# Side-chain substitutions in a minibinder against a TIGR03066 family protein

The target is a TIGR03066 family protein from Gemmataceae.

Target sequence: MKRFAAVVIALAVVGIARAEEKANPTGTWKWTTEFGGKKRETTLKLKLEGDKLTGSMPGRQNTETKIENGTFKNGEVSFTVTREFQGNKVTSKYTAKITGDTMKGTIETERDGKTQKRDFEAKRATD

Starting minibinder: QSEPELTEEELYDVIFIIAQQAERLRSENGMSPDEVREVLLARYKNEDDEDLRIVVAYVLNELFN

Folding the sequences together gives this model.
């Protein structure tokens, strides 16, 4: 009696969990592009804990830049990244939709009141 | 000869900064477009970091071509 009821409950819990994981931003995301005749890989690490989206982007010289203002809603991630070069800060806004193991969206950087946009498409890394 | 490669995102950040510096040479320092081009060409020729050379070349093309 008790064992049979526990099995039924476990199956229902597993089913619910699978339905909610289709649009999950948590993981390591990577994309590769060609710039200046070289293939360049970008890595984005994301973690969703409740309503809070956190993460980081590794860079050269073993740097890690934390994302800021992270949100996840309706299958869409949104966050900003600020980097510094020669004492100058640049902030870019990422907005993307997640479908399974694909994240596709745009990167926006403002310059002199104008917005510069680029498309990106990332894949979830297995590790 | 080289540092670890910049990601595409890091390259675009550097592009933004160098283009902004070139804009300030015109707007704040009163340089002509030809003078700004010569400053960037000199920077390109004297830059040992391959990724930074790629960025300066990109900015030259965007501003003057």
């Amino acid at each position: 009696m008790k064992r049979f009821a526990a099995v039924v409950i476990a199956l229902a819990v597993v089913g619910i969990a699978r339905a909610e994981e289709k649009a999950n931003p948590t993981g390591t995301w990577k994309w590769t592009t060609e710039f200046g005749g070289k293939k360049r890989e970008t890595t984005l690490k994301l973690k969703l804990e409740g309503d809070k989206l956190t993460g980081s982007m590794p860079g050269r010289q073993n740097t890690e830049t934390k994302i800021e203002n992270g949100t996840f809603k309706n299958g869409e991630v949104s966050f900003t990244v600020t980097r510094e070069f020669q004492g100058n800060k640049v902030t870019s806004k990422y907005t993307a939709k997640i479908t399974g193991d694909t994240m596709k969206g745009t990167i926006e950087t403002e310059r002199d009141g104008k917005t510069q946009k680029r498309d990106f498409e990332a894949k979830r890394a297995t590790d | 000869q080289s540092e670890p490669e910049l990601t595409e995102e890091e390259l675009y950040d550097v592009i933004f900064i160098i283009a902004q510096q070139a804009e300030r040479l015109r707007s704040e320092n009163g340089m002509s477009p030809d003078e700004v081009r010569e400053v960037l060409l000199a920077r390109y020729k004297n830059e040992d970091d391959e990724d930074l050379r790629i960025v300066v070349a990109y900015v030259l093309n965007e501003l003057f071509n």

All structures and binding effects described here are model predictions, and experiments might show otherwise.

## 1. F16→L

In the binder's first helix, F16 lies against target V90, T109, E110 and R111. With F16→L, predicted binding is essentially unchanged, and the starting design remains the parent, the best design so far. Leucine keeps all of these contacts except V90, so an aromatic ring seems dispensable here.

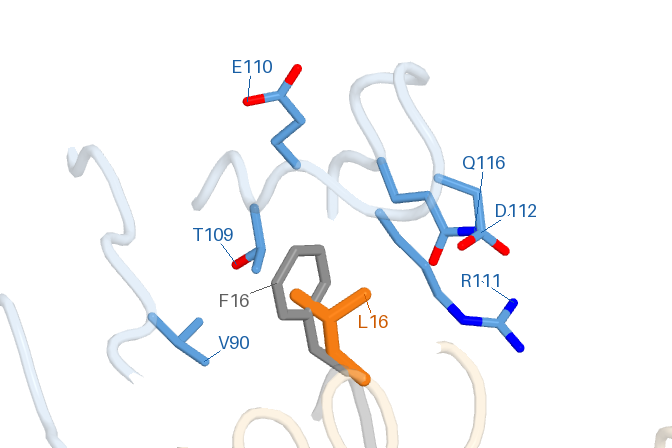
F16→L near target V90, T109, E110 and R111, with the old side chain gray, the new one orange and target residues blue. Only one of the repeated predictions is pictured each time, with dashes for its possible hydrogen bonds; some don't hold up in repeat predictions, and the text doesn't count them.

## 2. V14→Y and F16→L

This candidate pairs F16→L with V14→Y, at a first-helix position touching target F85. It comes out level in the prediction, and the parent stays. Y14 still meets F85, while L16 touches target V90, T109 and R111. The larger side chain at 14 appears to fit without evident benefit.

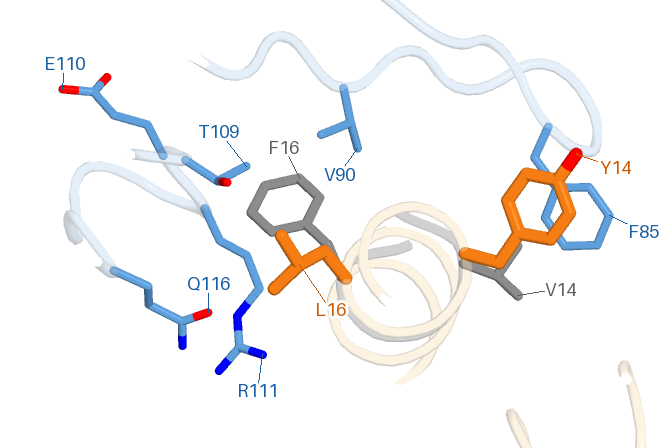
V14→Y and F16→L with target F85, V90, T109 and R111.

## 3. F16→L and V55→A

Here F16→L accompanies V55→A, in the third helix, where the valine has no persistent target contact. The candidate is predicted to bind about as well as the parent and is set aside. A55 also stays clear of the target, which probably explains why trimming it is tolerated.

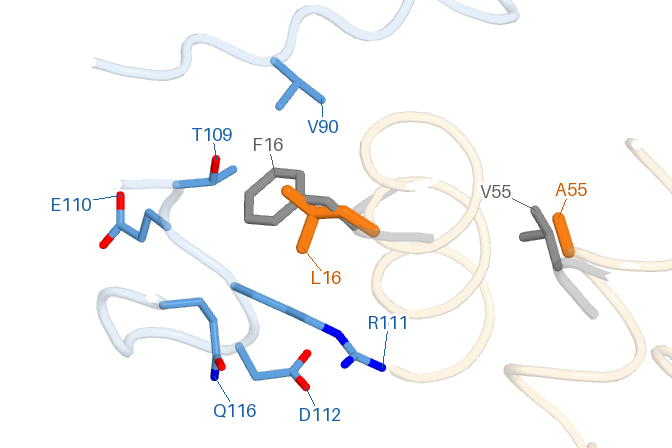
F16→L and V55→A, in a view showing target V90, T109 and R111.

## 4. R43→T

R43, in the binder's second helix, hydrogen-bonds to Q86 in a target loop. After R43→T the binder is less likely to bind, by the model, and the substitution is dropped. The complex cannot be placed reliably, so any reason is tentative, but threonine may be too short to reach Q86.

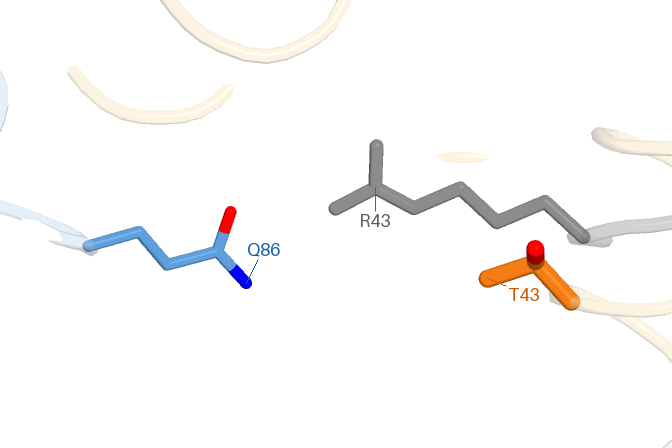
R43→T beside target Q86.

## 5. E9→Q

E9→Q removes the charge from a first-helix residue that touches target W31 and T42, hydrogen-bonds to W31 and Y94, and forms a salt bridge with R118. Predicted binding holds steady, and the parent is retained. Q9 has only a hydrogen bond to R118; the contacts do not explain why the losses cost so little.

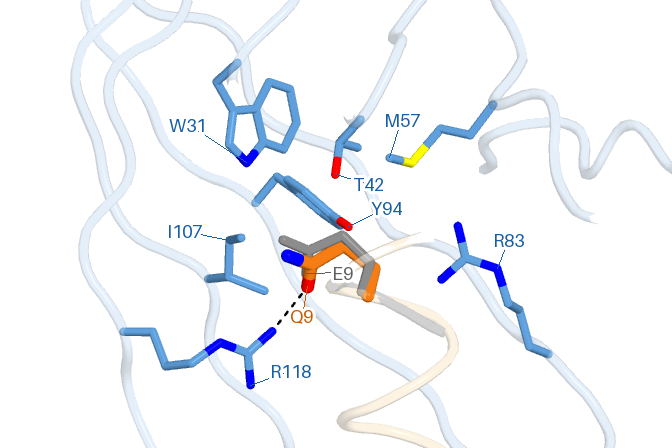
E9→Q among target W31, T42, Y94 and R118.

## 6. T7→N

T7 sits in the binder's opening loop, against target T42. T7→N makes no real difference to the prediction and is not kept. Asparagine preserves the contact, suggesting that either small polar residue serves.

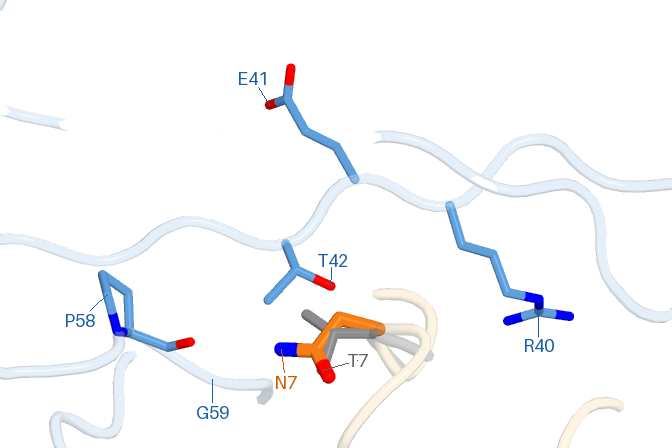
T7→N near target R40, E41 and T42.

## 7. L6→I and R24→V

Binder loop residue L6 rests on target R60 and hydrogen-bonds through its backbone to R40, while first-helix R24 grazes target N88. With L6→I and R24→V, the candidate comes out behind in the prediction and is discarded. Its placement is uncertain. Branching close to the backbone might disturb either the loop or the helix, but the two effects cannot be separated.

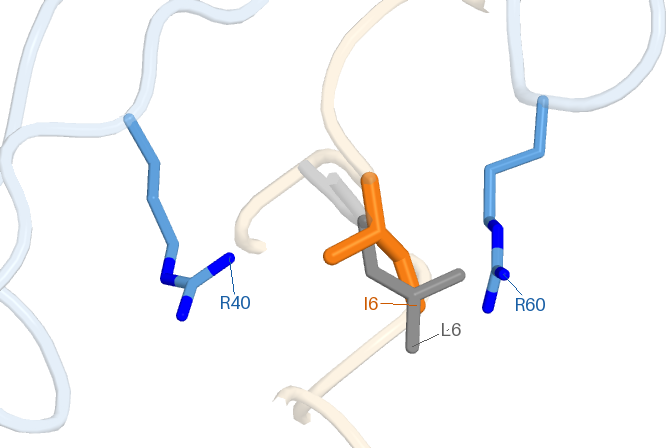
L6→I with target R40 and R60.

## 8. L6→W

L6→W puts a large aromatic ring at the same position beside target R40 and R60. This candidate is predicted to bind better and becomes the parent. W6 keeps both interactions and also reaches target F85, probably because the broad indole can span an arginine and a phenylalanine. Farther away, binder Q20 gains a hydrogen bond to target D112, and binder E23 a salt bridge with K114.

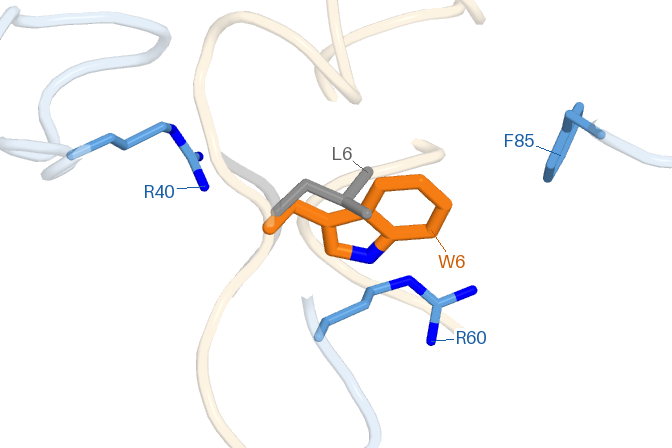
L6→W with target R40, R60 and F85.

## 9. E8→G and V14→Y

Near the start of the first helix, E8 touches and hydrogen-bonds to target T33, while binder V14 contacts F85. With E8→G and V14→Y, predicted binding is much stronger, and both are carried forward.

G8 forms a backbone-to-backbone hydrogen bond with target E41 and another from its backbone to T42. Y14 now lies against target R83 as well as F85. Losing a side chain plausibly lets the binder's main chain approach the target strand. V14→Y brought no gain in candidate 2, but that background differed, so neither substitution can take sole credit.

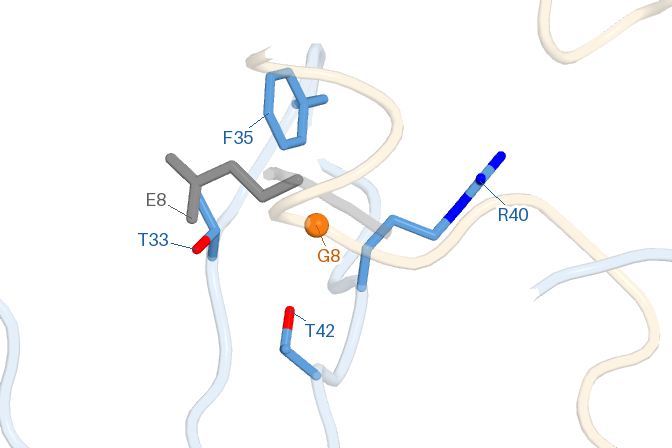
E8→G with target T33, F35, R40 and T42.

## 10. E10→Y and I15→V

E10→Y and I15→V both alter the first helix. E10 contacts target G59 and R83 and hydrogen-bonds to the R60 backbone; binder I15 rests on target F35. The candidate is predicted to bind worse, and neither is kept. V15 still touches F35, while Y10 meets R83 and F85 but loses G59 and R60. Binder W6 loses F85, perhaps displaced by the tyrosine, although the smaller valine may also contribute.

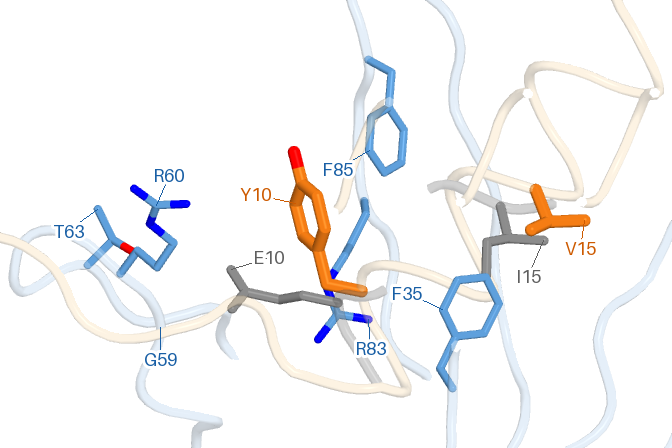
E10→Y and I15→V with target F35, G59, R60, R83 and F85.

## 11. I15→A

I15→A reduces the side chain resting on target F35 to a methyl group. Predicted binding is weaker, so isoleucine stays. Alanine only brushes the ring, which suggests that this position needs hydrophobic bulk.

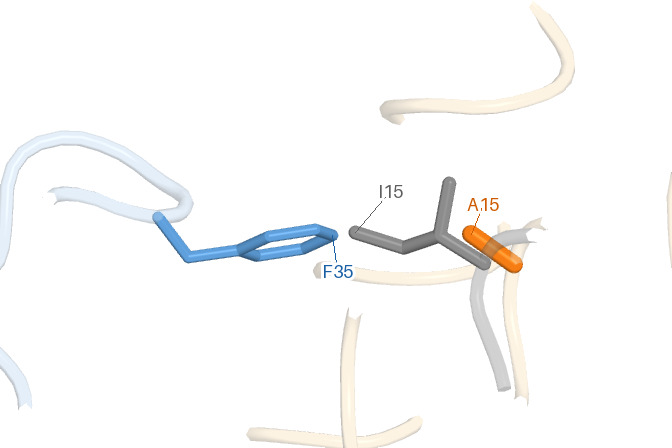
I15→A beside target F35.

## 12. I54→G

In the parent, third-helix I54 makes only glancing contact with target F35 and R40. I54→G comes out far behind in the prediction and is rejected. G54 has no lasting target contact, binder Y12 loses target F35, and binder D51 loses its salt bridge with R60. The penalty seems too large for the direct contacts alone; glycine may destabilize the helix that supports them.

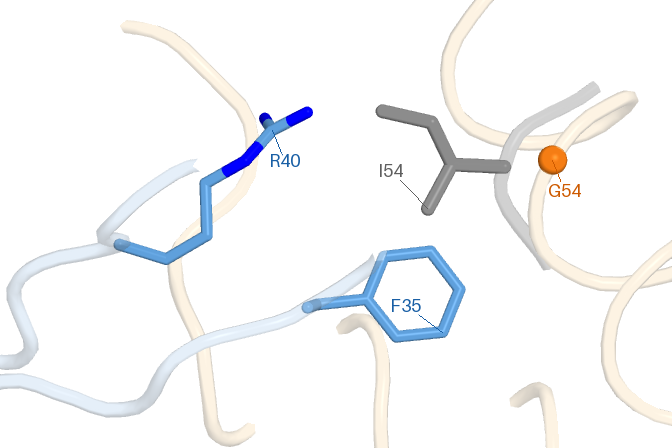
I54→G near target F35 and R40.

## 13. E5→D

E5→D shortens a loop residue that lies along target R40 and forms a salt bridge with it. The candidate is less likely to bind, by the model, and glutamate is retained. D5 still touches R40 but pairs its charge with target K38 instead, suggesting that reach matters as well as charge.

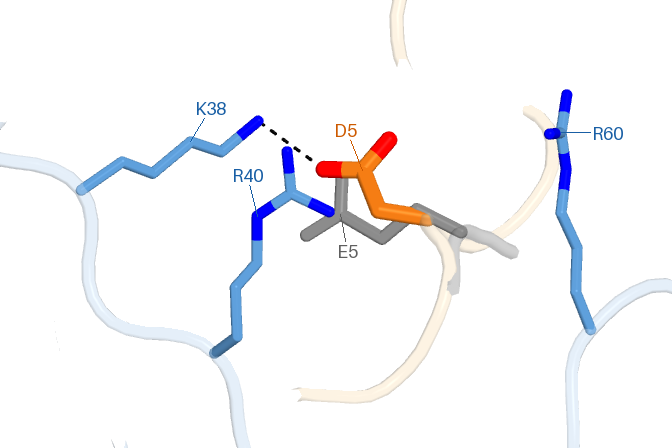
E5→D with target K38, R40 and R60.

## 14. E3→K and Y58→E

Binder loop residue E3 touches target G59 and shares a backbone hydrogen bond with it, while third-helix Y58 rests on target F35. With E3→K and Y58→E, predicted binding is much weaker, and the parent stands. K3 makes no consistent contact, and E58 merely skims target F4 and F35. Repulsion near target R60, loss of aromatic packing, or both could be responsible.

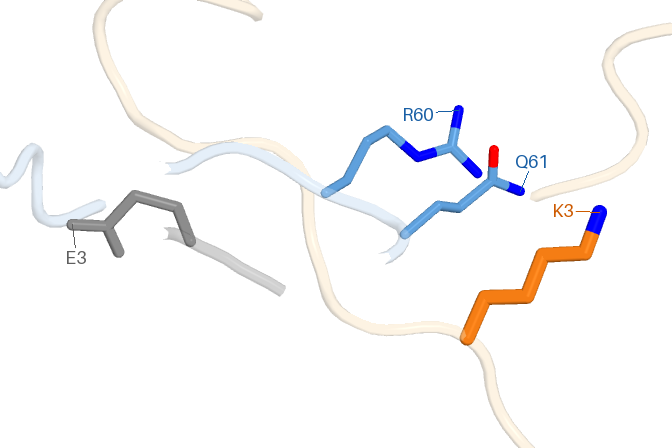
E3→K near target R60 and Q61, with the old binder laid onto the new pose.

## 15. W6→Q

W6→Q replaces the residue that contacts target R60 and F85 and bonds through its backbone to R40. The candidate is predicted to bind far worse and is dropped. Q6 retains only the R60 contact. A flexible polar side chain probably lacks the nonpolar surface needed to seat this loop.

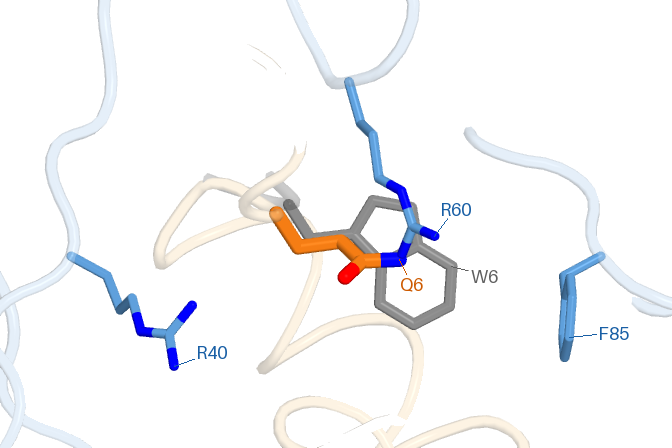
W6→Q with target R40, R60 and F85.

## 16. E62→M

E62, late in the third helix, has no regular contact with the target. E62→M comes out ahead in the prediction and gives the new parent. Methionine only grazes target R111 and Q116. Nearby, binder A19 gains contact with R111 as F16 loses it, and binder I17 reaches target E84 and K89. The benefit may be indirect, as the methionine's own contacts explain little.

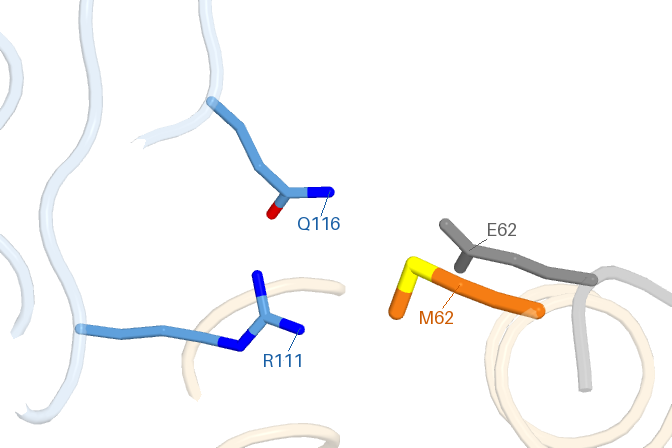
E62→M near target R111 and Q116.

## 17. D13→N

First-helix D13 touches target R83 and V90, forms a salt bridge with R83 and hydrogen-bonds to S92. D13→N leaves the binder much less likely to bind, by the model, so aspartate stays. N13 hydrogen-bonds to R83 and S92 and still touches V90, but cannot form the salt bridge. Since the two side chains are so similar in shape, the lost charge is the likely cause.

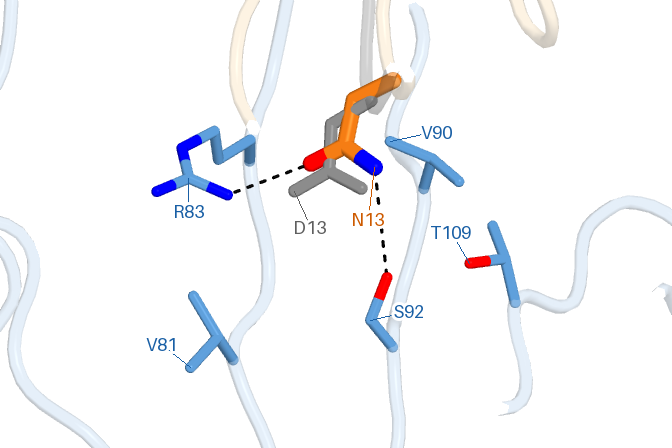
D13→N with target R83, V90 and S92.

## 18. W6→Y

W6→Y places a smaller aromatic residue where tryptophan meets target R40, R60 and F85. Predicted binding is weaker, and tryptophan is kept. Y6 touches and hydrogen-bonds to R60 but loses F85 and the backbone bond to R40. Aromatic character alone seems insufficient without the indole's size and shape.

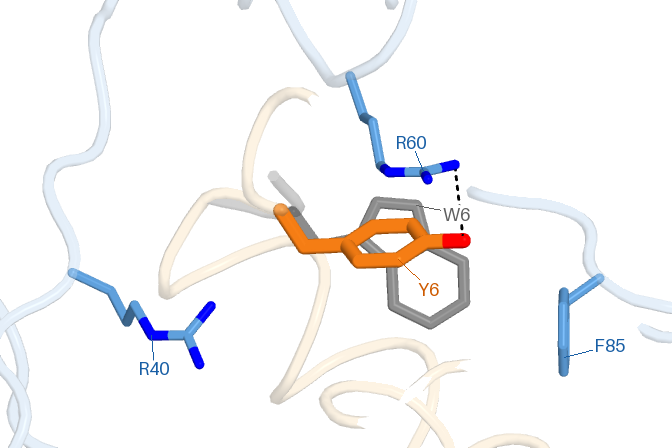
W6→Y with target R40, R60 and F85.

## What the predictions favor

The best design is candidate 16, which carries L6→W, E8→G, V14→Y and E62→M. It is predicted to bind far better than the starting design, with a confidently modelled interface.

Final sequence: QSEPEWTGEELYDYIFIIAQQAERLRSENGMSPDEVREVLLARYKNEDDEDLRIVVAYVLNMLFN

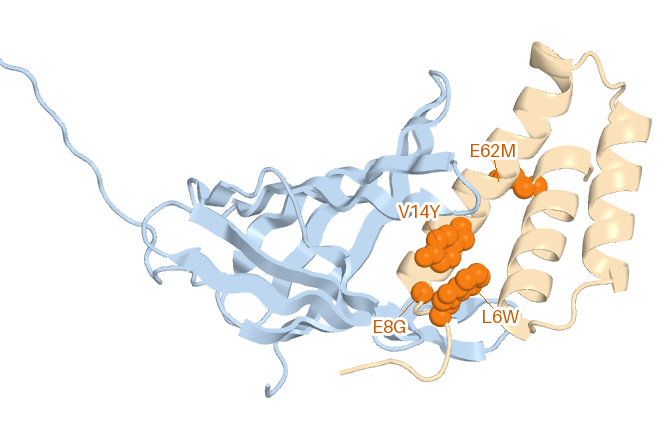
The final complex, with the target pale blue, the binder pale orange and side chains that differ from the start as orange spheres.

The predictions favor a binder whose opening loop and first helix combine nonpolar packing with well-placed negative charges. Position 6 does best with tryptophan, spanning target R60 and F85. Binder D13 needs its charge against target R83, and position 5 prefers the longer glutamate beside R40. Glycine at 8 and tyrosine at 14 are favored as a pair, bringing backbone bonds to target E41 and T42 and a ring against R83 and F85.

Around target F35, the model prefers hydrophobic bulk at binder positions 15 and 54. It also favors arginine at 43, facing target Q86, and methionine at 62. Binder E3, E10 and Y58 are prudently retained, although each was changed only alongside another residue. Positions 7, 9, 16 and 55 tolerated conservative substitutions in the starting design.

The changes to avoid, by these predictions, are above all neutralizing D13, putting glutamine at 6 or glycine at 54, and combining lysine at 3 with glutamate at 58.